The target is a bacterial hydrogenase formation chaperone of the HypC/HybG/HupF family, and the binder is an antibody Fv. The site is a largely nonpolar surface formed by the target's strands, their connecting loops and nearby helices. All structures and outcomes here come from a predictive model, and no binding has been measured.

Target sequence: MCLGIPGQIIEITDMQNQLATVRIGGVKRQVNVACIIDDQHPIESCVGDWVLVHVGFAMNRIDQDEAAETLGILQEIAAD

Starting design: VH: DVQLQESGPSLVKPSQTLSLTCSVTGDSVSSDFWSWIRKFPGNRLEYMGYVFKKGITFYNPSLKSRISITRDTSKNQYYLDLNSVTTEDTATYYCANGLFSYWGQGTLVTVSA VL: DIVLTQSPATLSVTPGNSVSLSCRASQSVELFLHWYQQKSHESPRLLIKYVAIRESGIPSRFRGRGRGTRFRLSINSVETEDFGMYFCQQTLDQLLTFGGGTKLEIK

Predicted complex (target, then binder):
Amino acid sequence: MCLGIPGQIIEITDMQNQLATVRIGGVKRQVNVACIIDDQHPIESCVGDWVLVHVGFAMNRIDQDEAAETLGILQEIAAD
Amino acid sequence: DVQLQESGPSLVKPSQTLSLTCSVTGDSVSSDFWSWIRKFPGNRLEYMGYVFKKGITFYNPSLKSRISITRDTSKNQYYLDLNSVTTEDTATYYCANGLFSYWGQGTLVTVSA
Amino acid sequence: DIVLTQSPATLSVTPGNSVSLSCRASQSVELFLHWYQQKSHESPRLLIKYVAIRESGIPSRFRGRGRGTRFRLSINSVETEDFGMYFCQQTLDQLLTFGGGTKLEIK
């Protein structure tokens, strides 16, 4: 399992400070996306992306199937 | 294999600047979150802030005008500066990595006249 | 700020018995909840990350569960080396916060 909890970027909230709203399960949080932005991935392009969230940062992108599998495993372990 | 060690004065007078160093071996301070945490008498832990790659920092709002966390990648160290201390800043200060899997041993800093 | 409230403040137990420690968050932290042990004169030691994932080297008698606002750390068959302070921590917010701790002591 990678570092962080999966979430999906749903909107850009501050272009200048590189902040976005990320949906993480049942909550939405403002998350810094600076680590996943570069010339080939401008901030406008990240809406809809799945990311691993740690300490208020989007650390890296993951695909949707990986995100769903990871969340499912974490939730099963945490329920037991 | 990662080790962190705090160093600095154990006694600081009110209104002075508390300055601590965290020396890191086994990992690079340029590649992760590097944090300062303090534990007050009475076992209350307070997160102070971090420095992250590209020089990104976060500071606890309760400390924002007084705190600075910086790093020196050539020495593989990062630093805490806390200005204008009072006796309420008396605590054990810890450095820790971004996953909090490695902590320094802690250093008690007493603020008193 | 996300406030974490731990209960009980002190828990007395005879070695061999099992205990459960509680951490309640003032708002949902989802799965961003971690547990630490701190023995006298030592640094905090990460036990469990993201609610239920044991850190390397942590015995299987330590188990975490929960999601959202209510979390528990169970210690099955407490050993003498387990006595000390236990803290929960959330990392959902950039302002990380810790609970006030539960002292686990010999009965």
């Amino acid at each position: 399992m990678c570092l962080g909890i999966p979430g999906q970027i749903i909107e850009i909230t501050d272009m200048q400070n590189q902040l976005a709203t990320v949906r993480i399960g049942g909550v939405k949080r403002q998350v810094n996306v600076a680590c996943i932005i570069d010339d080939q991935h401008p901030i406008e392009s990240c809406v809809g992306d799945w990311v691993l969230v740690h300490v208020g940062f989007a650390m890296n992108r993951i695909d949707q199937d990986e995100a769903a599998e990871t969340l499912g495993i974490l939730q099963e372990i945490a329920a037991d | 294999d990662v080790q962190l060690q705090e160093s600095g004065p154990s006694l600081v007078k009110p209104s002075q600047t508390l300055s601590l160093t965290c020396s890191v071996t086994g990992d690079s301070v340029s590649s992760d979150f590097w944090s300062w945490i303090r534990k007050f008498p009475g076992n209350r832990l307070e997160y102070m802030g971090y420095v992250f790659k590209k020089g990104i920092t976060f500071y606890n709002p309760s400390l924002k005008s007084r705190i600075s966390i910086t790093r020196d990648t050539s020495k593989n160290q990062y630093y805490l500066d806390l200005n204008s201390v009072t006796t309420e800043d008396t605590a054990t200060y810890y450095c820790a990595n971004g996953l909090f899997s490695y902590w320094g041993q802690g250093t008690l800093v007493t603020v008193s006249a | 700020d996300i406030v974490l409230t731990q209960s009980p403040a002190t828990l007395s137990v005879t070695p061999g018995n099992s205990v459960s420690l509680s951490c309640r968050a003032s708002q949902s932290v989802e799965l961003f909840l971690h547990w630490y042990q701190q023995k006298s004169h030592e640094s905090p030691r990460l036990l469990i990350k993201y609610v239920a994932i044991r850190e390397s080297g942590i015995p299987s008698r330590f188990r975490g569960r929960g999601r959202g606002t209510r979390f528990r750390l169970s210690i099955n068959s407490v050993e003498t080396e387990d006595f000390g302070m236990y803290f929960c921590q959330q990392t959902l917010d950039q302002l990380l916060t810790f609970g006030g701790g539960t002292k686990l002591e010999i009965k």

Antibody residues carry the prefix H: (heavy) or L: (light) and are numbered sequentially along each chain, while target residues have no prefix. Each variant is built on, and compared with, the best design so far, called the template.

The first variant has tyrosine in place of L:Leu31, in CDR-L1, and is favored by the calculation. Both side chains lie against Ile5 and Leu74. The ring may fill this nonpolar space more fully, although the contacts alone do not explain the gain. The mutation enters the template.

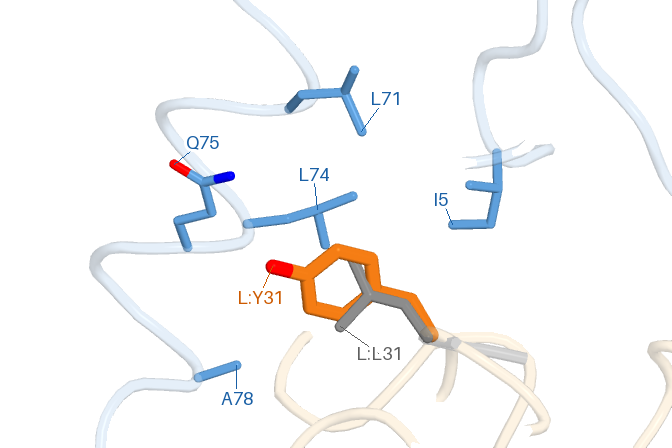
Tyrosine (orange, new) in place of L:Leu31 (gray, old), with target residues Ile5, Leu71, Leu74, Gln75 and Ala78 in blue. Dashes in these pictures mark polar contacts in a single prediction; the description keeps to bonds found in a majority of the models.

Phenylalanine in place of H:Ile56, in CDR-H2, gives a better predicted binder. Isoleucine meets only Phe57, whereas the ring also reaches Asn32 and Ala34, and nearby H:Lys54 gains a hydrogen bond to the Ala34 backbone. Broader coverage probably accounts for the gain, and this mutation is also kept.

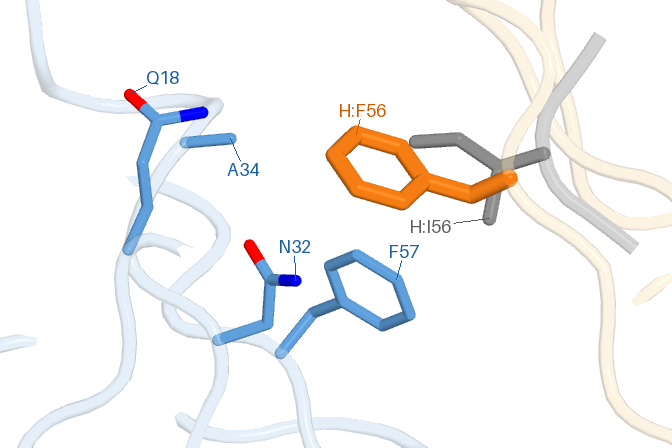
Phenylalanine in place of H:Ile56, with Asn32, Ala34 and Phe57.

A variant combining arginine in place of H:Phe56, alanine in place of L:Glu30, isoleucine in place of L:Phe32 and serine in place of L:Thr91 is strongly disfavored. Arginine gives up Asn32 and Ala34, alanine loses the glutamate's hydrogen bond to the Gly26 backbone, and isoleucine retains Ile5 but not Ile24 or Val53. Any of these losses could contribute.

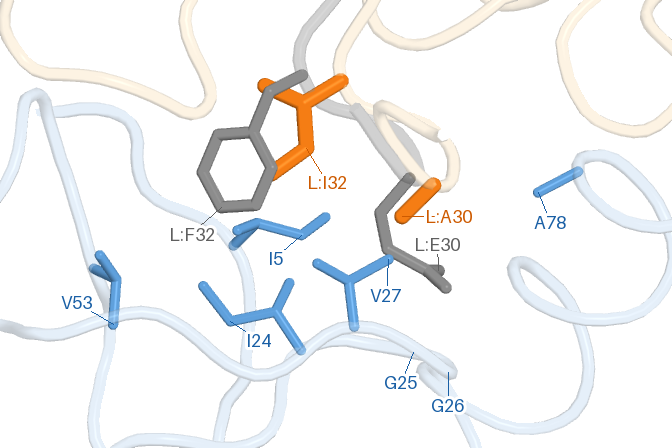
Alanine in place of L:Glu30 and isoleucine in place of L:Phe32, with Ile5, Ile24, Gly26 and Val53.

Tyrosine in place of H:Phe100, in CDR-H3, leaves the prediction essentially unchanged. Neither ring makes lasting contact with the target, so the added hydroxyl presumably has little to offer. Phenylalanine stays.

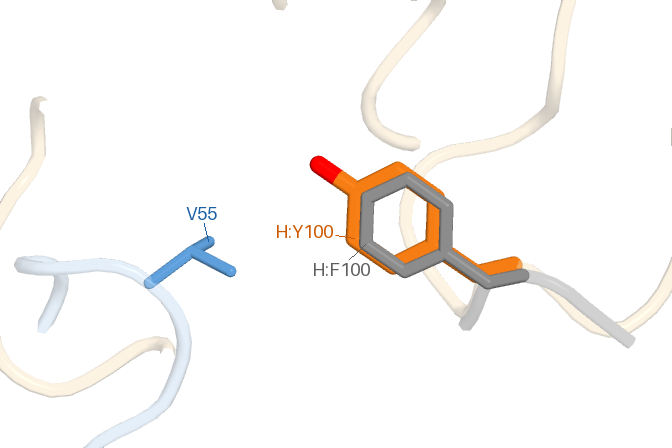
Tyrosine in place of H:Phe100, with Val55.

Methionine in place of H:Phe33, asparagine in place of H:Gly98, and isoleucine in place of both H:Leu99 and L:Glu30 together make a poorer predicted binder. The altered CDR-H3 residues still engage His54. Methionine, however, loses His54 and Met59, and L:Ile30 has no polar group to bond with Gly26. The cost cannot be assigned to one mutation.

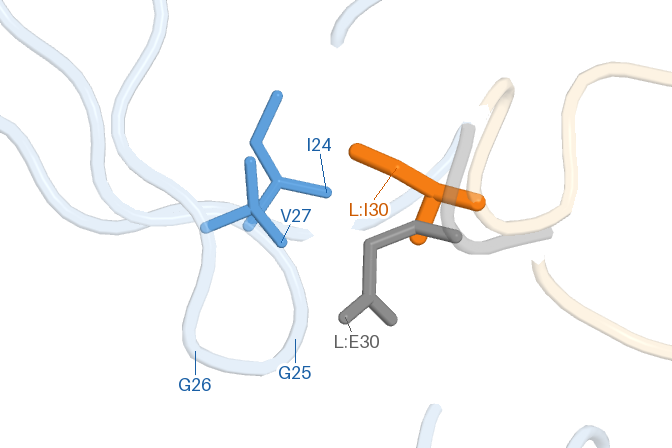
Isoleucine in place of L:Glu30, with Ile24, Gly25, Gly26 and Val27.

With leucine in place of L:Ala52, in CDR-L2, predicted binding falls sharply. Alanine sits against Ile77 and Ala78 of the C-terminal helix. Leucine adds Leu74, but neighboring L:Val51 loses Ala78 and L:Tyr50 loses Leu3. The larger side chain seems to disturb a close fit.

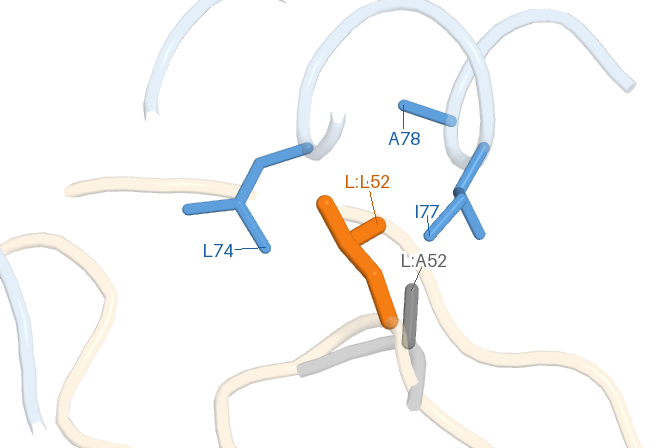
Leucine in place of L:Ala52, with Leu74, Ile77 and Ala78.

The next variant, with glutamine in place of H:Leu99, serine in place of L:Phe32, and tyrosine in place of both L:Ser28 and L:Lys49, is disfavored. L:Tyr28 lies against Val27 and bonds through its backbone to Arg29. Glutamine and L:Tyr49 contact Met1 instead of His54 and Leu3, respectively. Serine only grazes Ile5, leaving the phenylalanine's nonpolar patch uncovered, a plausible liability.

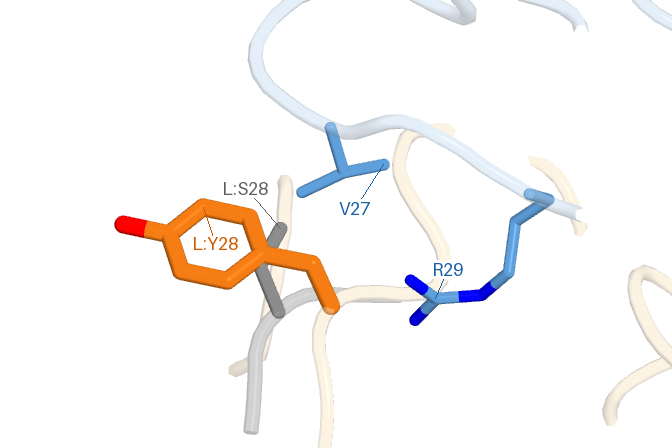
Tyrosine in place of L:Ser28, with Val27 and Arg29.

On its own, tyrosine in place of L:Ser28 gives a much poorer predicted binder. The ring covers Val27, which serine only brushes, while L:Arg65 loses Ala78. These small changes do not explain a penalty larger than that of the preceding combination, which suggests that the mutations do not act additively.

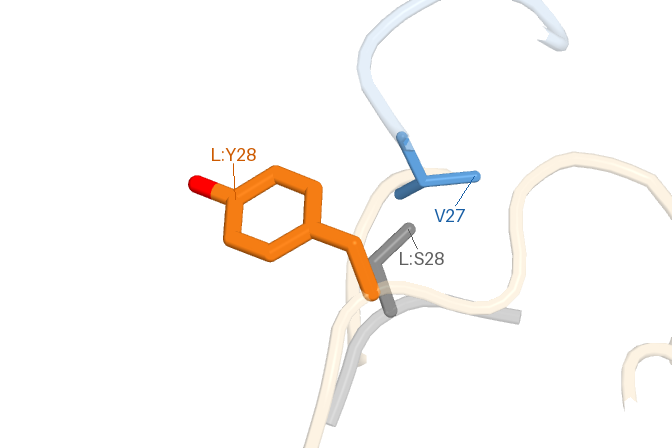
Tyrosine in place of L:Ser28, with Val27.

Glutamate in place of H:Asp27, tyrosine in place of H:Gly98, tryptophan in place of L:Tyr31 and leucine in place of L:Phe32 are together heavily disfavored. H:Glu27 stays clear of the target, and tryptophan extends to Gly25, Leu71 and Gln75. However, H:Tyr98 trades a backbone hydrogen bond to His54 for packing against it and Leu3, and leucine misses Ile24 and Val53. The added bulk apparently fails to compensate.

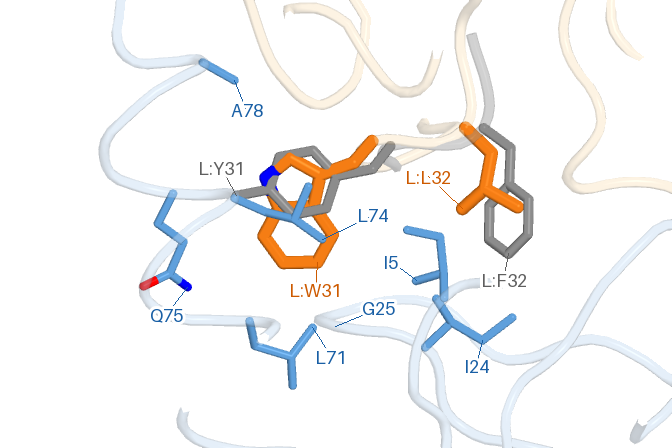
Tryptophan in place of L:Tyr31 and leucine in place of L:Phe32, with Ile5, Ile24, Leu71 and Leu74.

Valine in place of H:Phe33, in CDR-H1, yields a poorer predicted binder. The ring spans His54, Val55, Phe57 and Met59, whereas valine reaches only Phe57, and H:Phe56 loses its own contact there. A short side chain probably leaves this hydrophobic cluster underfilled.

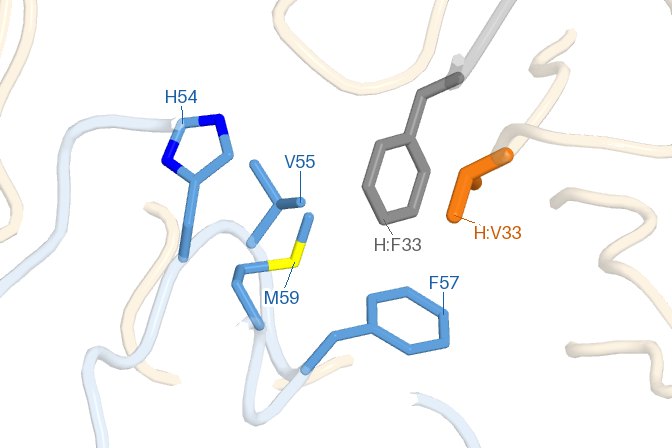
Valine in place of H:Phe33, with His54, Val55, Phe57 and Met59.

Isoleucine in place of H:Thr57, alanine in place of L:Val51, serine in place of L:Thr91 and methionine in place of L:Leu96 form a combination that the calculation favors. Methionine, in CDR-L3, settles against Val55, which leucine only skims, and L:Tyr31 gains Ala78 as L:Ala51 lets it go. Serine makes marginal contact and isoleucine no lasting contact, while H:Gly98 loses its bond to His54. Better packing may explain the gain, but no mutation can be credited alone. All four enter the template.

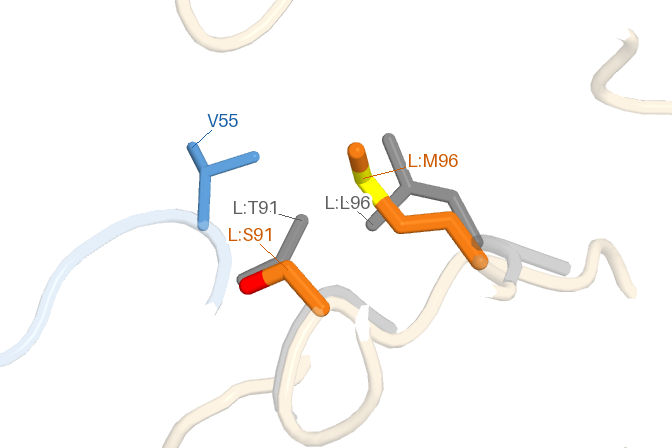
Serine in place of L:Thr91 and methionine in place of L:Leu96, with Val55.

Methionine in place of H:Phe33, now alone, is about neutral. It gives up His54 and Met59 but, unlike valine, holds Val55 as well as Phe57. Nonpolar reach may therefore matter more here than aromaticity. The template retains phenylalanine.

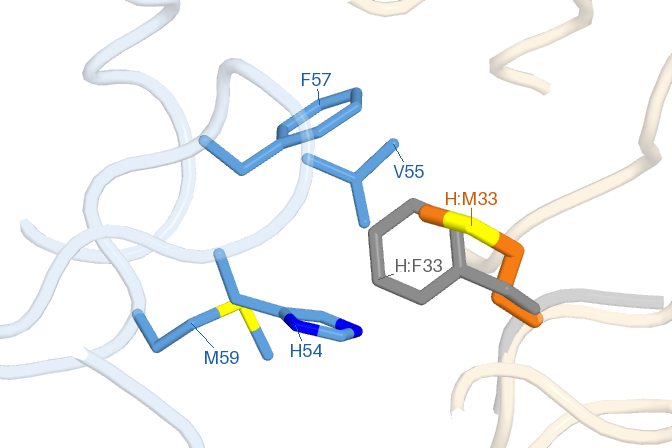
Methionine in place of H:Phe33, with His54, Val55, Phe57 and Met59.

A variant with lysine in place of H:Tyr50, tyrosine in place of L:Glu30, valine in place of L:Tyr31 and arginine in place of L:Leu92 is a far poorer predicted binder. The model cannot place it reliably, so its contacts are unknown. In the template, H:Tyr50 covers Val55 and Phe57, and L:Leu92 adjoins Val27 and Arg29. Positive charges probably suit neither setting, and the residues meeting Gly26 and Leu74 change as well.

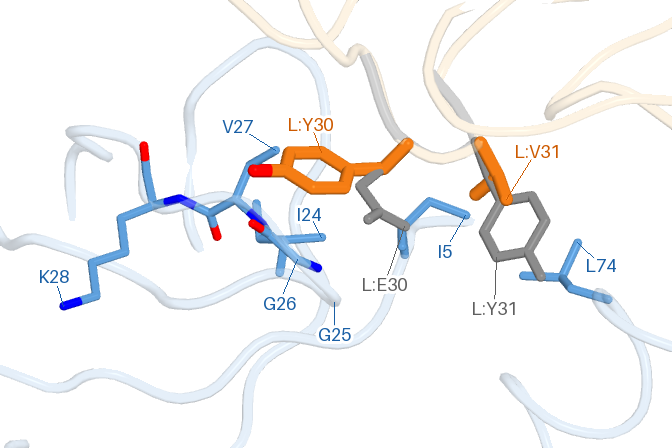
Tyrosine in place of L:Glu30 and valine in place of L:Tyr31, overlaid on the template's pose, with Ile5, Gly26, Val27 and Leu74.

The calculation strongly disfavors phenylalanine in place of H:Leu99, arginine in place of L:Phe32, and glycine in place of both L:Glu30 and L:Tyr50. The binding orientation is again uncertain. The mutations remove both rings beside Ile5, along with the side chains that bond to Gly26 and His54, which plausibly dismantles much of the light chain's hold.

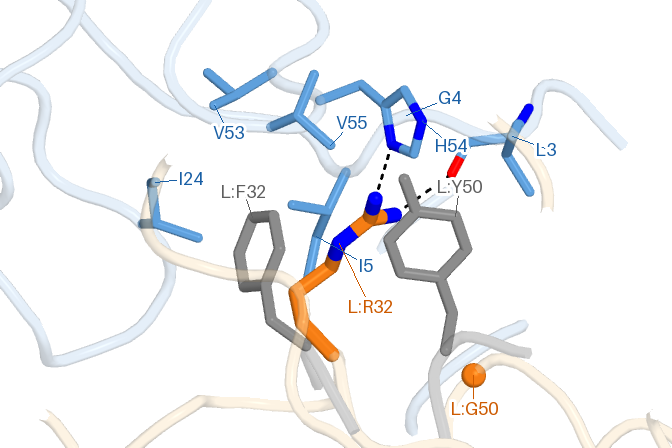
Arginine in place of L:Phe32 and glycine in place of L:Tyr50, with Ile5, Ile24, Val53 and His54.

Tryptophan in place of L:Leu92, in CDR-L3, is disfavored. It keeps Val27 and Arg29, adds Ile24 and forms a backbone hydrogen bond to Arg29. Meanwhile L:Gln27 loses its bond to Arg29 and L:Glu30 loses Ile24, so the indole seems to gain contacts at its neighbors' expense.

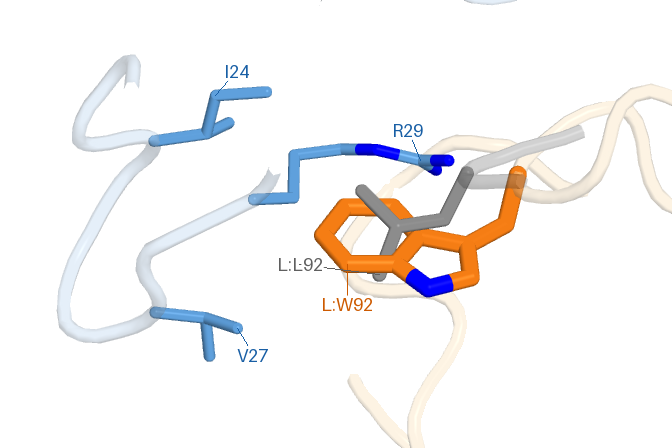
Tryptophan in place of L:Leu92, with Ile24, Val27 and Arg29.

Tyrosine in place of H:Phe52, lysine in place of H:Leu99, arginine in place of L:Ser28 and phenylalanine in place of L:Leu92 produce a much poorer predicted binder. Tyrosine loses Met59, and lysine contacts Leu3 instead of His54. Arginine and phenylalanine both lie against Val27, where larger residues have already fared badly, though their share of the penalty is unknown.

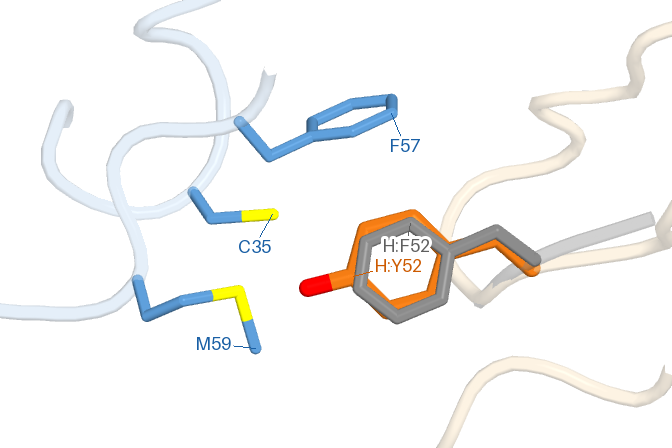
Tyrosine in place of H:Phe52, with Cys35, Phe57 and Met59.

Arginine in place of H:Leu99 makes no clear difference to the prediction. It preserves the His54 contact, reaches Leu3, and hydrogen bonds to His54 and the Leu3 backbone. The cost of taking a charged group out of water may cancel these gains. Leucine remains.

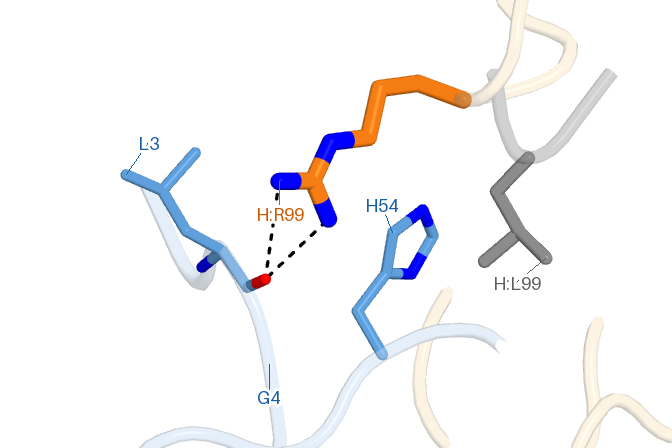
Arginine in place of H:Leu99, with Leu3, Gly4 and His54.

Glutamate in place of H:Phe52, in CDR-H2, is strongly disfavored. The ring contacts Cys35, Phe57 and Met59, but glutamate keeps only Phe57, while H:Tyr50 loses Val55 and H:Phe56 loses Phe57. A carboxylate is probably ill suited to this nonpolar patch and loosens the surrounding cluster.

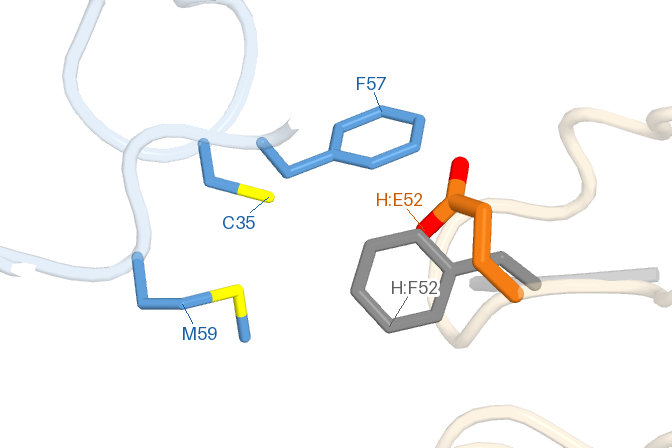
Glutamate in place of H:Phe52, with Cys35, Phe57 and Met59.

The best design overall is the last template, carrying H:Phe56, H:Ile57, L:Tyr31, L:Ala51, L:Ser91 and L:Met96. It is a far better predicted binder than the starting design, and its interface is modelled with confidence.

Final design: VH: DVQLQESGPSLVKPSQTLSLTCSVTGDSVSSDFWSWIRKFPGNRLEYMGYVFKKGFIFYNPSLKSRISITRDTSKNQYYLDLNSVTTEDTATYYCANGLFSYWGQGTLVTVSA VL: DIVLTQSPATLSVTPGNSVSLSCRASQSVEYFLHWYQQKSHESPRLLIKYAAIRESGIPSRFRGRGRGTRFRLSINSVETEDFGMYFCQQSLDQLMTFGGGTKLEIK

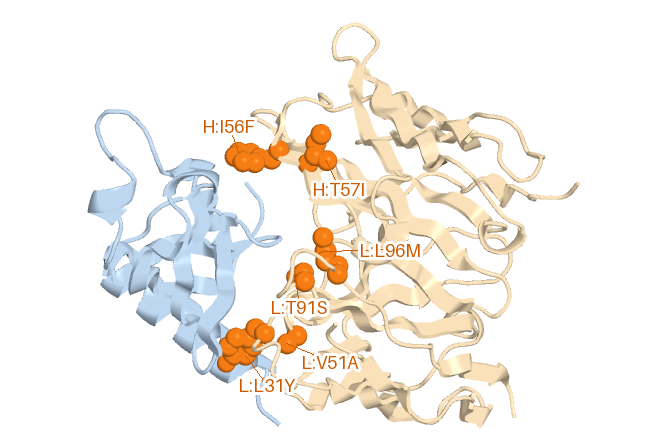
The final complex, with the target in pale blue, the binder in pale orange and side chains that differ from the start as orange spheres.

The predictions favor nonpolar coverage of two regions of this target. Around Val55, Phe57 and Met59, they favor rings at H:52 and H:56 and phenylalanine or methionine at H:33, accompanied in the best design by H:Tyr50 and L:Met96. Around Ile5, Ile24 and Leu74, they favor tyrosine at L:31, with L:Phe32 and L:Tyr50 alongside, although those two are replaced only in combinations.

Polar contacts complete the modelled interface. L:Glu30, H:Lys54 and L:Tyr50 hydrogen bond to Gly26, Ala34 and His54, respectively, while L:Asp93 and L:Arg65 form salt bridges with Arg29 and Asp80. H:99 accepts leucine or arginine, and H:100 phenylalanine or tyrosine. The calculation argues against a short side chain at H:33, a negative charge at H:52, and added bulk at L:Ser28, L:Ala52 or L:Leu92, where extra contacts come with poorer predicted binding.